# Designing a minibinder against a DUF1902 protein

Our target is the DUF1902 domain-containing protein from Anaerolineae bacterium.

Target sequence: MQSTDNGDRQQASSFPITITWETAAPVKLDYGQFHAAGNAMPQVRSFRRLSEVGELDDQLAHVRAAITAALEQILTGMQPTRAQLDEFPDEIASATLVAANARLSVTGVVLLDLTIETLSARA

Starting binder: SNRFIRRIIRRLLENRSSEEVIRDIIRNVDRLLKKIAKYDDNPSRARRLMKLLRVVLKILEQALSQ

In silico complex, binder last:
């Protein structure tokens, strides 16, 4: 990989408009484990700060980790029943977006949107 | 309640968060508060949504402490 004098320009051309994310391991709740996956729409707000995270693969992994950690903490804190997982889908997604953006606040990326496509509890 | 929110915002600012990201977080917290107010006529749902908001605020505080 060649370094360029304008790393911000090269970074901007390759950063995706939409990313997918997925919990890497089952997350324990009182009522079982859960698995989640979905997508998000990142927007670069500071290419300088984002470059400090690493290369593109590191940057994407960092964003995905912020999303999954945020959702994990929300569900761990709520301890929803299986029925309650389906009660507030938009509100859980909004809460995840807020929490993920807090985790990303120093990285130069903000999430404009976040969609949870699967969210299921397992026994 | 407003005291908790101001404390979280202050911690975000001290953690060198960009002003734009902080504003975005505030906007989304406000959106959650508005959704809770939507259920004023259903106190059971309002209580569950308030629990969600309290979890979010705790997560924000914890994220800033790391």
């Amino acid at each position: 990989m060649q370094s360029t004098d304008n790393g911000d320009r090269q970074q901007a051309s390759s950063f995706p408009i939409t990313i997918t994310w997925e919990t890497a391991a089952p997350v324990k709740l009182d009522y079982g484990q859960f698995h989640a996956a979905g997508n998000a729409m990142p927007q670069v707000r500071s290419f300088r700060r984002l470059s400090e995270v690493g290369e593109l693969d590191d940057q994407l992994a960092h964003v995905r980790a912020a999303i999954t950690a945020a959702l994990e903490q929300i569900l761990t804190g709520m301890q929803p029943t299986r029925a309650q997982l389906d009660e507030f889908p938009d509100e859980i997604a909004s809460a995840t977006l807020v929490a993920a953006n807090a985790r990303l606040s120093v990285t130069g990326v903000v999430l404009l949107d976040l969609t949870i496509e699967t969210l299921s509890a397992r026994a | 309640s407003n005291r908790f929110i101001r404390r979280i915002i202050r911690r975000l600012l001290e953690n060198r968060s960009s002003e734009e990201v902080i504003r975005d977080i505030i906007r989304n917290v406000d959106r959650l508060l508005k959704k809770i107010a939507k259920y004023d006529d259903n106190p059971s749902r309002a209580r569950r949504l308030m629990k969600l908001l309290r979890v979010v605020l705790k997560i924000l505080e914890q994220a800033l402490s790391q």

All structures and binding effects here are computed predictions, so experiments might tell a different story.

## Round 1: Leu49Asn + Ile59Gln + Ala63Met

We begin on the binder's third helix. Leu49 rests against target Phe88 and Glu91, Ile59 meets target Gln73, Ile74 and Ala99, and Ala63 grazes target Arg103.

This variant is predicted to bind far worse, so the starting design remains our best so far, the incumbent. No reliable bound arrangement emerges. Putting polar amides against partly hydrophobic patches is a likely cause, though we can't separate the three substitutions.

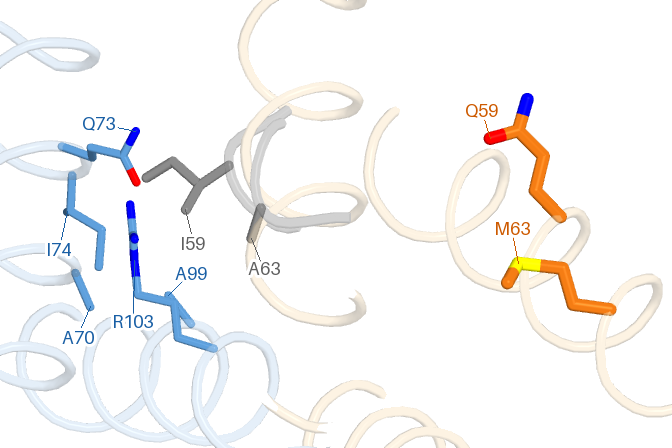
Ile59Gln and Ala63Met are laid onto the earlier pose near target Ile74, Ala99 and Arg103, with old side chains gray, new ones orange and target residues blue. Throughout, dashed lines are the polar contacts of just the one model drawn; the discussion ignores those that don't recur across predictions.

## Round 2: Lys51Tyr + Ile59Met

Binder Lys51 lies against target Met78 and hydrogen-bonds to its backbone. Two turns along, Ile59 sits by target Ile74 and Ala99.

The pair appears severely detrimental to predicted binding, and we drop it. The binder can't be placed with confidence. Perhaps a rigid ring can't stand in for a flexible cation, or methionine fits less snugly than branched isoleucine.

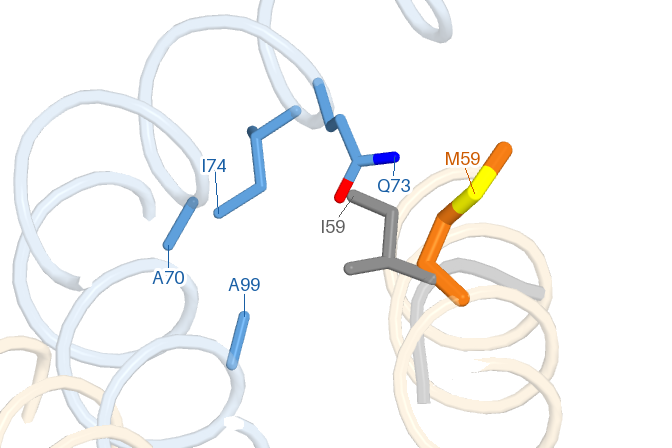
Ile59Met is overlaid on the earlier pose beside target Gln73, Ile74 and Ala99.

## Round 3: Ser18Leu + Ile25Gln

Ser18, in the loop before the binder's second helix, only brushes target Ser105. Ile25, within that helix, contacts target Asn101 and Ala102.

Against the incumbent, these substitutions are predicted to leave binding about unchanged, and they aren't kept. The binder shifts: Leu18 settles on target Ser105, Gln25 has no stable partner, and Glu20 loses its salt bridge to target Arg45. Gains and losses may simply cancel.

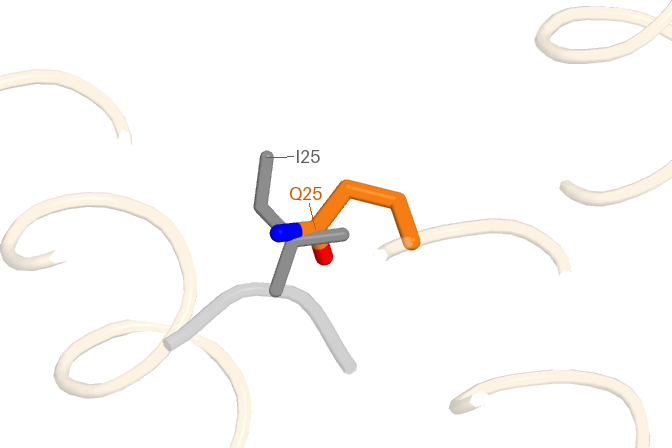
Ile25Gln is shown with the old binder laid onto the new pose and no target residue near enough to draw.

## Round 4: Leu49Val + Val55Ala

Back on the third helix, Leu49 covers target Phe88 and Glu91, while Val55 covers target Ile74 and Gly77.

Modelled binding moves sharply downward, and the incumbent stays. There's no trustworthy complex to inspect, but both side chains get shorter, so they may leave gaps at the interface.

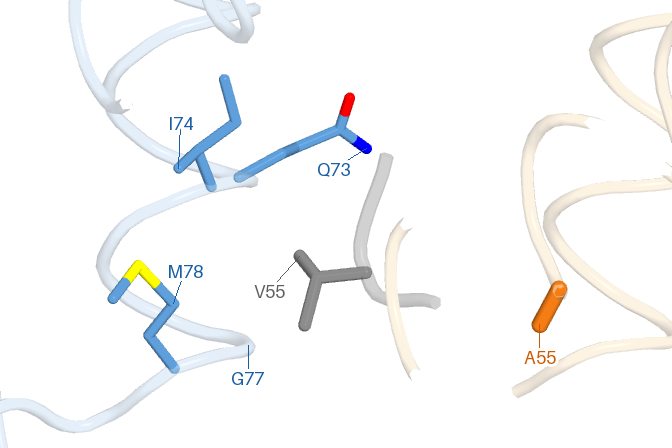
Val55Ala is superimposed on the earlier pose near target Ile74, Gly77 and Met78.

## Round 5: Ile25Val + Leu52Phe

Here we trim Ile25, next to target Asn101 and Ala102, and enlarge Leu52, which nestles among target Met78, Glu91 and Ala95.

The variant is expected to bind worse and is set aside. Its position on the target is uncertain. Since binder position 25 accepts glutamine in round 3, crowding by Phe52 seems the likelier problem.

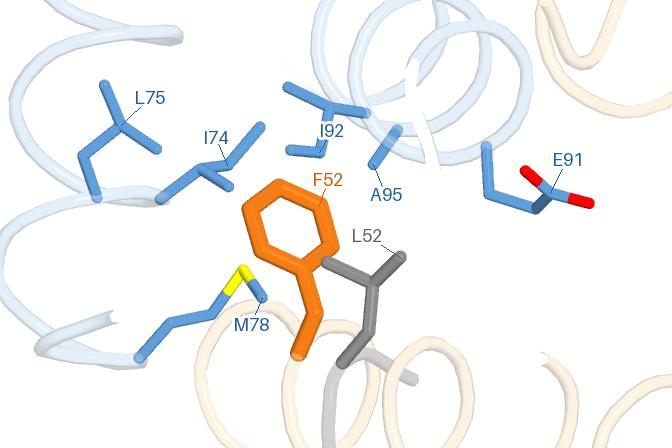
Leu52Phe is laid onto the earlier pose among target Met78, Glu91 and Ala95.

## Round 6: Ser17Ala + Glu20Asp + Ile25Trp

The binder's loop residue Ser17 hydrogen-bonds to target Ser105. On the second helix, Glu20 forms a salt bridge with target Arg45, and Ile25 touches target Asn101 and Ala102.

Together these appear detrimental to computed binding, so we keep the incumbent. With no convincing pose, we can only suspect the missing hydroxyl, the shorter acid or tryptophan's bulk.

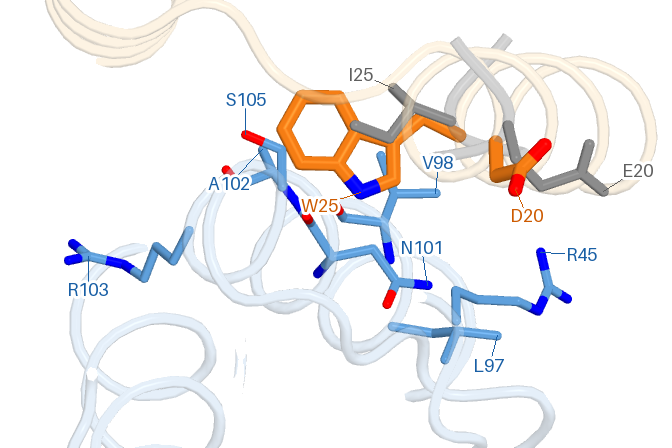
Ile25Trp and Glu20Asp are overlaid on the earlier pose with target Arg45, Asn101 and Ala102.

## Round 7: Arg16Asp + Val56Lys

In the binder's loop, Arg16 makes a backbone hydrogen bond to target Arg49. On the third helix, Val56 leans on target Ala95 and Val98.

Against the incumbent, this pair is predicted to give a poorer binder, and we discard it. No dependable placement is found. Burying lysine's charge against hydrophobic residues is probably costly, and the loop's charge reversal may contribute.

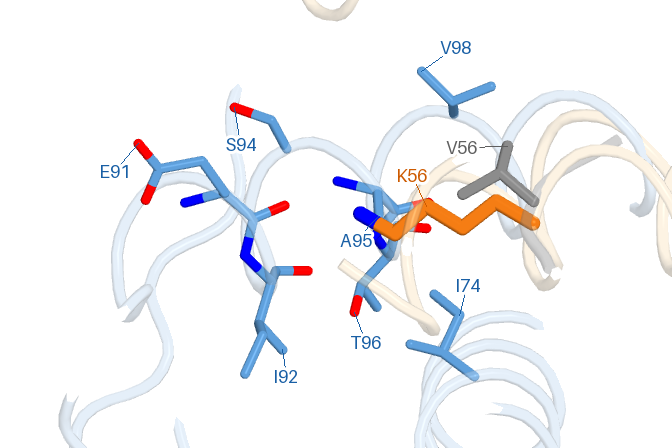
Val56Lys is placed on the earlier pose facing target Ala95 and Val98.

## Round 8: Asn15Phe + Lys51Arg

Asn15, ending the first helix, hardly reaches target Val106. Lys51, remember, holds the backbone of target Met78.

Per the model, binding moves neither clearly up nor down, so the incumbent stands. Phe15 finds no lasting contact. Arg51 still lies on target Met78, but the backbone hydrogen bond passes to binder Arg48, which gives up its salt bridge to target Glu87. That looks like an even trade.

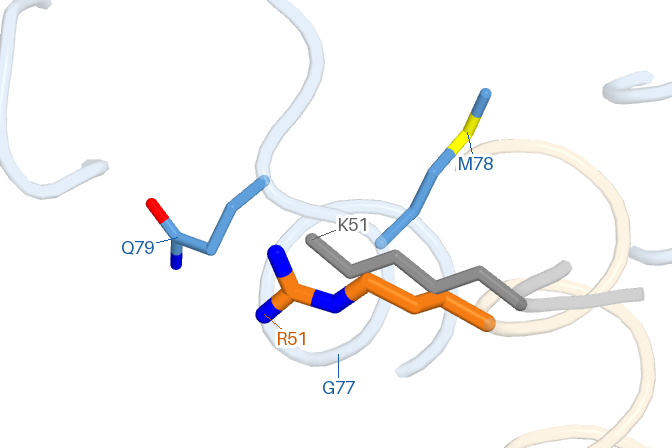
Lys51Arg is shown beside target Gly77, Met78 and Gln79.

## Round 9: Glu20Asp + Tyr39Leu

Glu20 pairs with target Arg45, while Tyr39, in the loop before the third helix, just skims target Glu91.

This variant is predicted to bind better, and it becomes the incumbent. Yet neither new residue touches the target steadily. Binder Leu52 picks up target Ile92, while binder Val21 and Ile25 lose packing. The contacts don't really explain the gain.

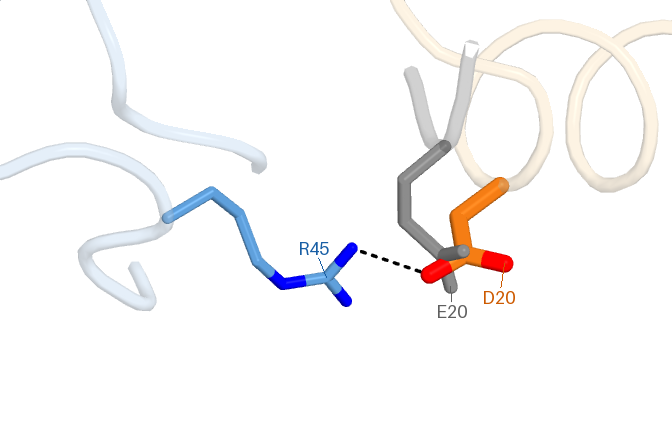
Glu20Asp is shown with target Arg45.

## Round 10: Asn28Ala + Arg45Phe

In this incumbent, Asn28 on the second helix has no consistent partner. The binder's own Arg45, on the third helix, lies against target Phe88.

The combination appears strongly detrimental to modelled binding and isn't carried forward. We get no credible pose. Phenylalanine might seem suited to an aromatic neighbor, but target Glu87 and Glu91 are close by and may favor a positive charge.

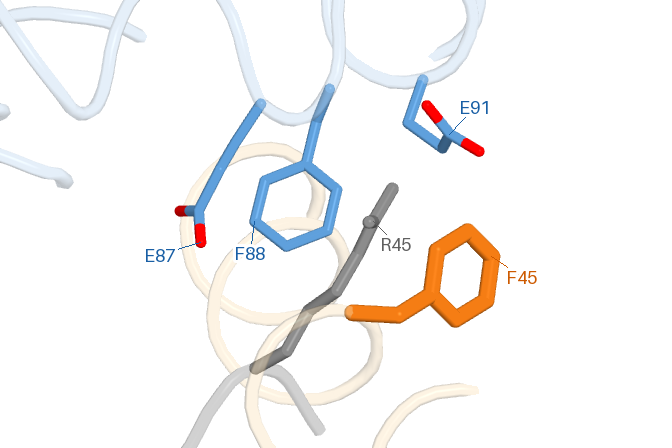
Binder Arg45Phe is laid onto the earlier pose near target Glu87, Phe88 and Glu91.

## Round 11: Asp24Thr + Val55Ile + Gln62Asp

Asp24, on the second helix, currently makes no stable contact. On the third, Val55 meets target Ile74 and Gly77, and Gln62 grazes target Gln73.

Against the incumbent, the trio is predicted to make a better binder, and we keep all three. The pose shifts, Thr24 meets target Leu97, and Ile55 extends its reach to target Met78. Asp62 stays free, while binder Arg45 regains a salt bridge to target Glu87. Added hydrophobic contact plausibly helps, though no substitution earns sole credit.

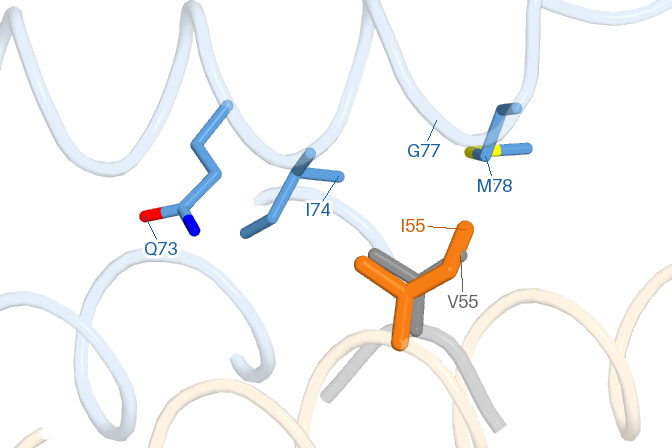
Val55Ile is shown against target Ile74, Gly77 and Met78.

## Round 12: Ser18Asp + Asn28Ala

In the shifted pose, Ser18 lightly touches target Arg45. Asn28 now hydrogen-bonds to target Ser94 and also contacts target Val98.

Computed binding moves sharply upward, giving us a new incumbent. Asp18 forms a salt bridge with target Arg45 and rests on target Val110, while Ala28 sits against target Ser94. Binder Asp20 reaches target Leu112, and binder Arg31 reaches target Asp90 and Glu91.

The charge pair may anchor the loop while alanine lets the helix settle closer. Alanine's presence here also turns our suspicion in round 10 toward Arg45Phe.

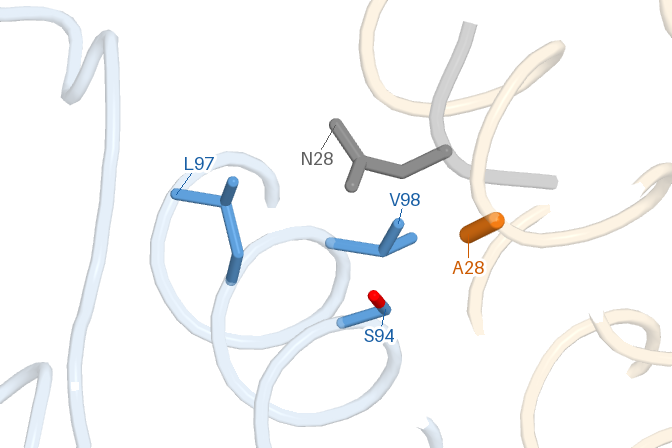
Asn28Ala is shown next to target Ser94, Leu97 and Val98.

## Round 13: Glu19Pro + Arg45Phe + Arg48Lys

Glu19 opens the second helix without a regular target partner. Binder Arg45 and Arg48 both pair with target Glu87, and touch target Phe88 and Gln84 respectively.

The variant is predicted to bind far worse, so we pass on it. Its binding mode is unresolved. Disturbing both arginines probably loosens the hold on target Glu87, and proline could alter the backbone near the loop.

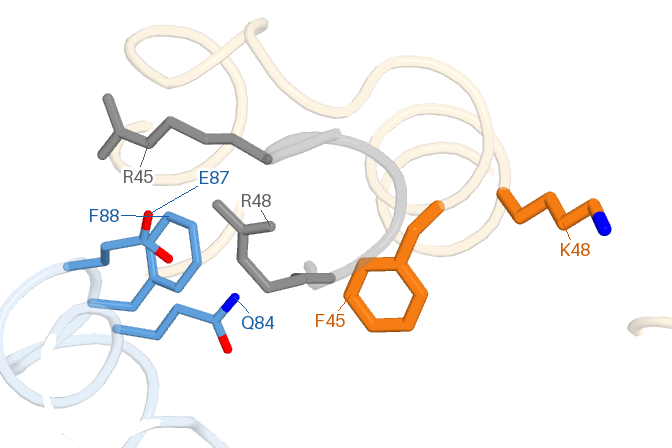
Binder Arg48Lys and Arg45Phe are overlaid on the earlier pose by target Gln84, Glu87 and Phe88.

## Round 14: Lys35Leu + Val56Ile + Leu60Ile

Lys35, on the second helix, lies along target Phe88 and forms a salt bridge with target Glu91. On the third, Val56 touches target Ala95, and Leu60 touches target Val98.

These appear detrimental to predicted binding, and the incumbent holds. All three keep their packing partners, but leucine can't make the salt bridge, and binder Arg31 leaves target Asp90. The lost charge is a plausible cause, although either isoleucine may fit less well.

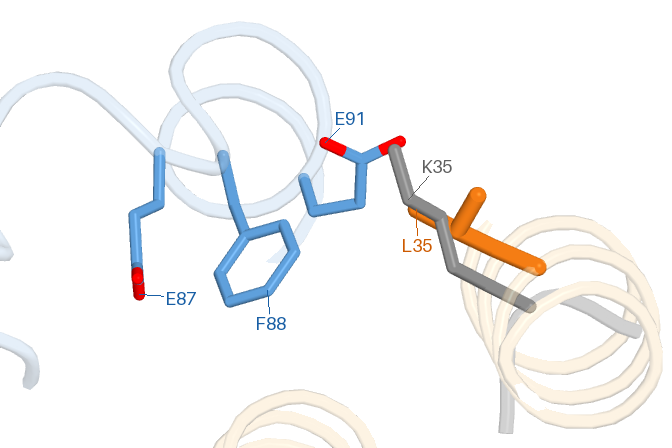
Lys35Leu is shown near target Glu87, Phe88 and Glu91.

## Round 15: Asp18Arg + Arg45Thr + Lys51Leu

Each of these positions makes a polar link: binder Asp18 to target Arg45, binder Arg45 to target Glu87, and binder Lys51 to the backbone of target Met78.

Against the incumbent, we're left with a predicted much poorer binder, which we reject. No pose is convincing. The new side chains can't reproduce those links, and Arg18 likely repels the target's arginine.

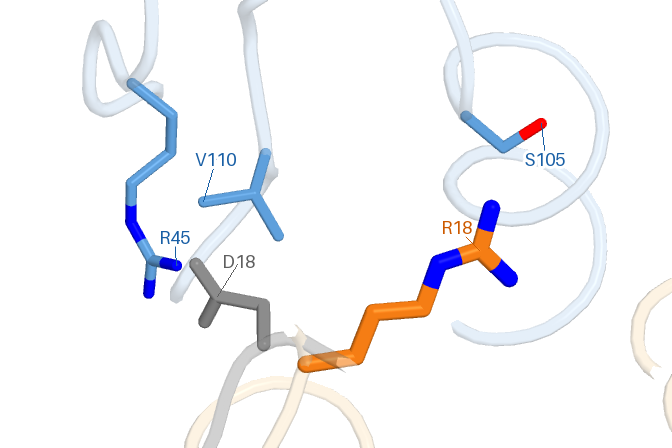
Asp18Arg is shown with target Arg45, Ser105 and Val110.

## Round 16: Asp18Trp + Ala28Leu + Lys51Met

Again we start from Asp18 at target Arg45 and Lys51 at target Met78, this time along with Ala28 at target Ser94.

Per the model, binding falls steeply, and the incumbent remains. The complex is too uncertain to read. Losing the charged groups may be enough, and leucine may also crowd a space that suits alanine.

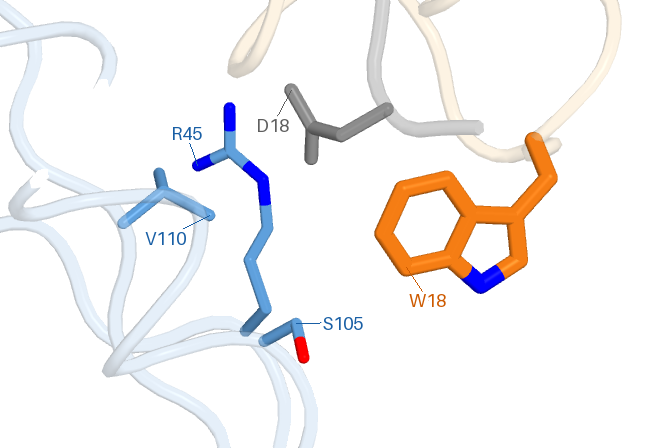
Asp18Trp is laid onto the earlier pose beside target Arg45, Ser105 and Val110.

## Round 17: Asp20Phe + Lys35Glu + Arg48Phe

In the incumbent, these residues all form salt bridges: Asp20 with target Arg45, Lys35 with target Glu91, and Arg48 with target Glu87.

This variant is expected to bind far worse and isn't adopted. Both rings do find partners: Phe20 lies on target Arg45, Val110 and Leu112, and Phe48 on target Met78, Pro80, Gln84 and Phe88. But Glu35 faces the like charge of target Glu91, and binder Asp18, Thr24 and Ala28 lose packing. Aromatic contact apparently can't make up for the disrupted charge pairing.

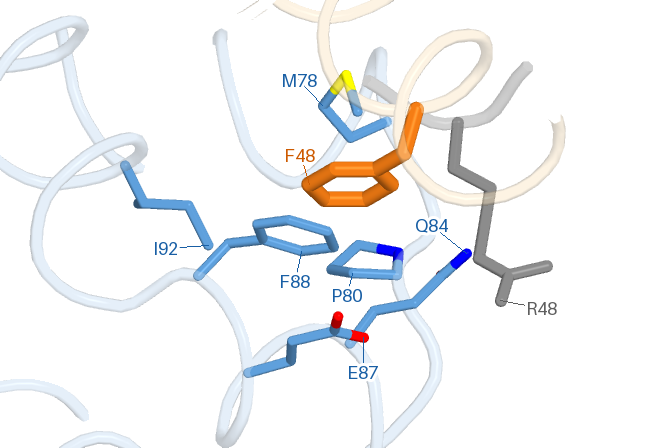
Arg48Phe is shown among target Met78, Pro80, Gln84, Glu87 and Phe88.

## Round 18: Val56Ile + Ile59Leu

On the third helix, Val56 sits against target Ala95, and Ile59 against target Gln73 and Ala99.

The pair appears detrimental to modelled binding, so neither is kept. Ile56 retains target Ala95, but Leu59 holds only target Ala99. Farther off, contacts rearrange, and binder Arg48 loses its salt bridge to target Glu87. Small changes of shape may be felt along the whole helix.

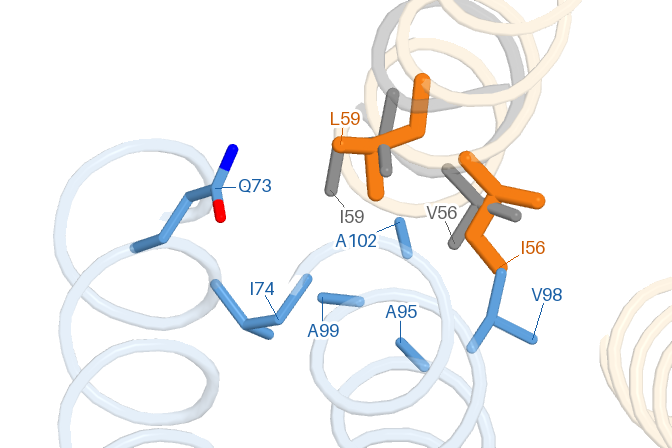
Ile59Leu and Val56Ile are shown near target Gln73, Ala95 and Ala99.

## Round 19: Val21Ile + Arg45Phe

Val21, early in the second helix, contacts target Asn101 and Val110. Binder Arg45 bridges to target Glu87 and rests on target Phe88.

Against the incumbent, this is predicted to be a far poorer binder, and we leave it behind. It has no well-defined pose. Every variant carrying Arg45Phe fares badly, suggesting that the arginine matters, although that substitution is never tested alone.

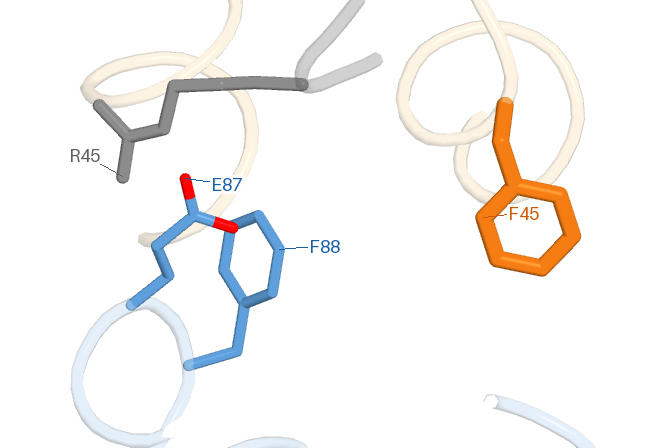
Binder Arg45Phe is superimposed on the earlier pose next to target Glu87 and Phe88.

## What the target wants from a binder

Our best design comes from round 12 and is predicted to bind far better than the start. It carries Ser18Asp + Glu20Asp + Asp24Thr + Asn28Ala + Tyr39Leu + Val55Ile + Gln62Asp.

Final binder: SNRFIRRIIRRLLENRSDEDVIRTIIRAVDRLLKKIAKLDDNPSRARRLMKLLRIVLKILEDALSQ

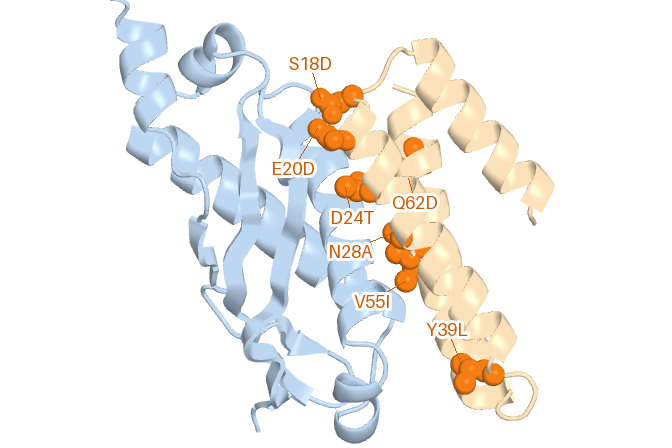
The whole final complex shows the target in pale blue and the binder in pale orange, with side chains that differ from the start as orange spheres.

So what do we take home, remembering that the substitutions always come in groups? First, the predictions favor a closely fitted aliphatic face on the third helix. Binder Leu49, Leu52, Ile55, Val56, Ile59 and Leu60 cover the surface around target Met78, Phe88, Ala95, Val98 and Ala99. Alongside it, they favor compact residues on the second helix, with Val21, Thr24 and Ala28 meeting target Val110, Leu97 and Ser94.

Second, they favor complementary charges around that face. Binder Asp18 and Asp20 answer target Arg45, while binder Lys35, Arg45 and Arg48 answer target Glu91 and Glu87. Binder position 51 suits lysine or arginine beside target Met78.

And they argue against making the aliphatic face polar, shrinking it or adding an aromatic ring, with even Val56Ile and Ile59Leu appearing only in poorer variants. They also disfavor reversing the final design's paired charges or trading them for hydrophobic bulk, even when that bulk finds something to touch.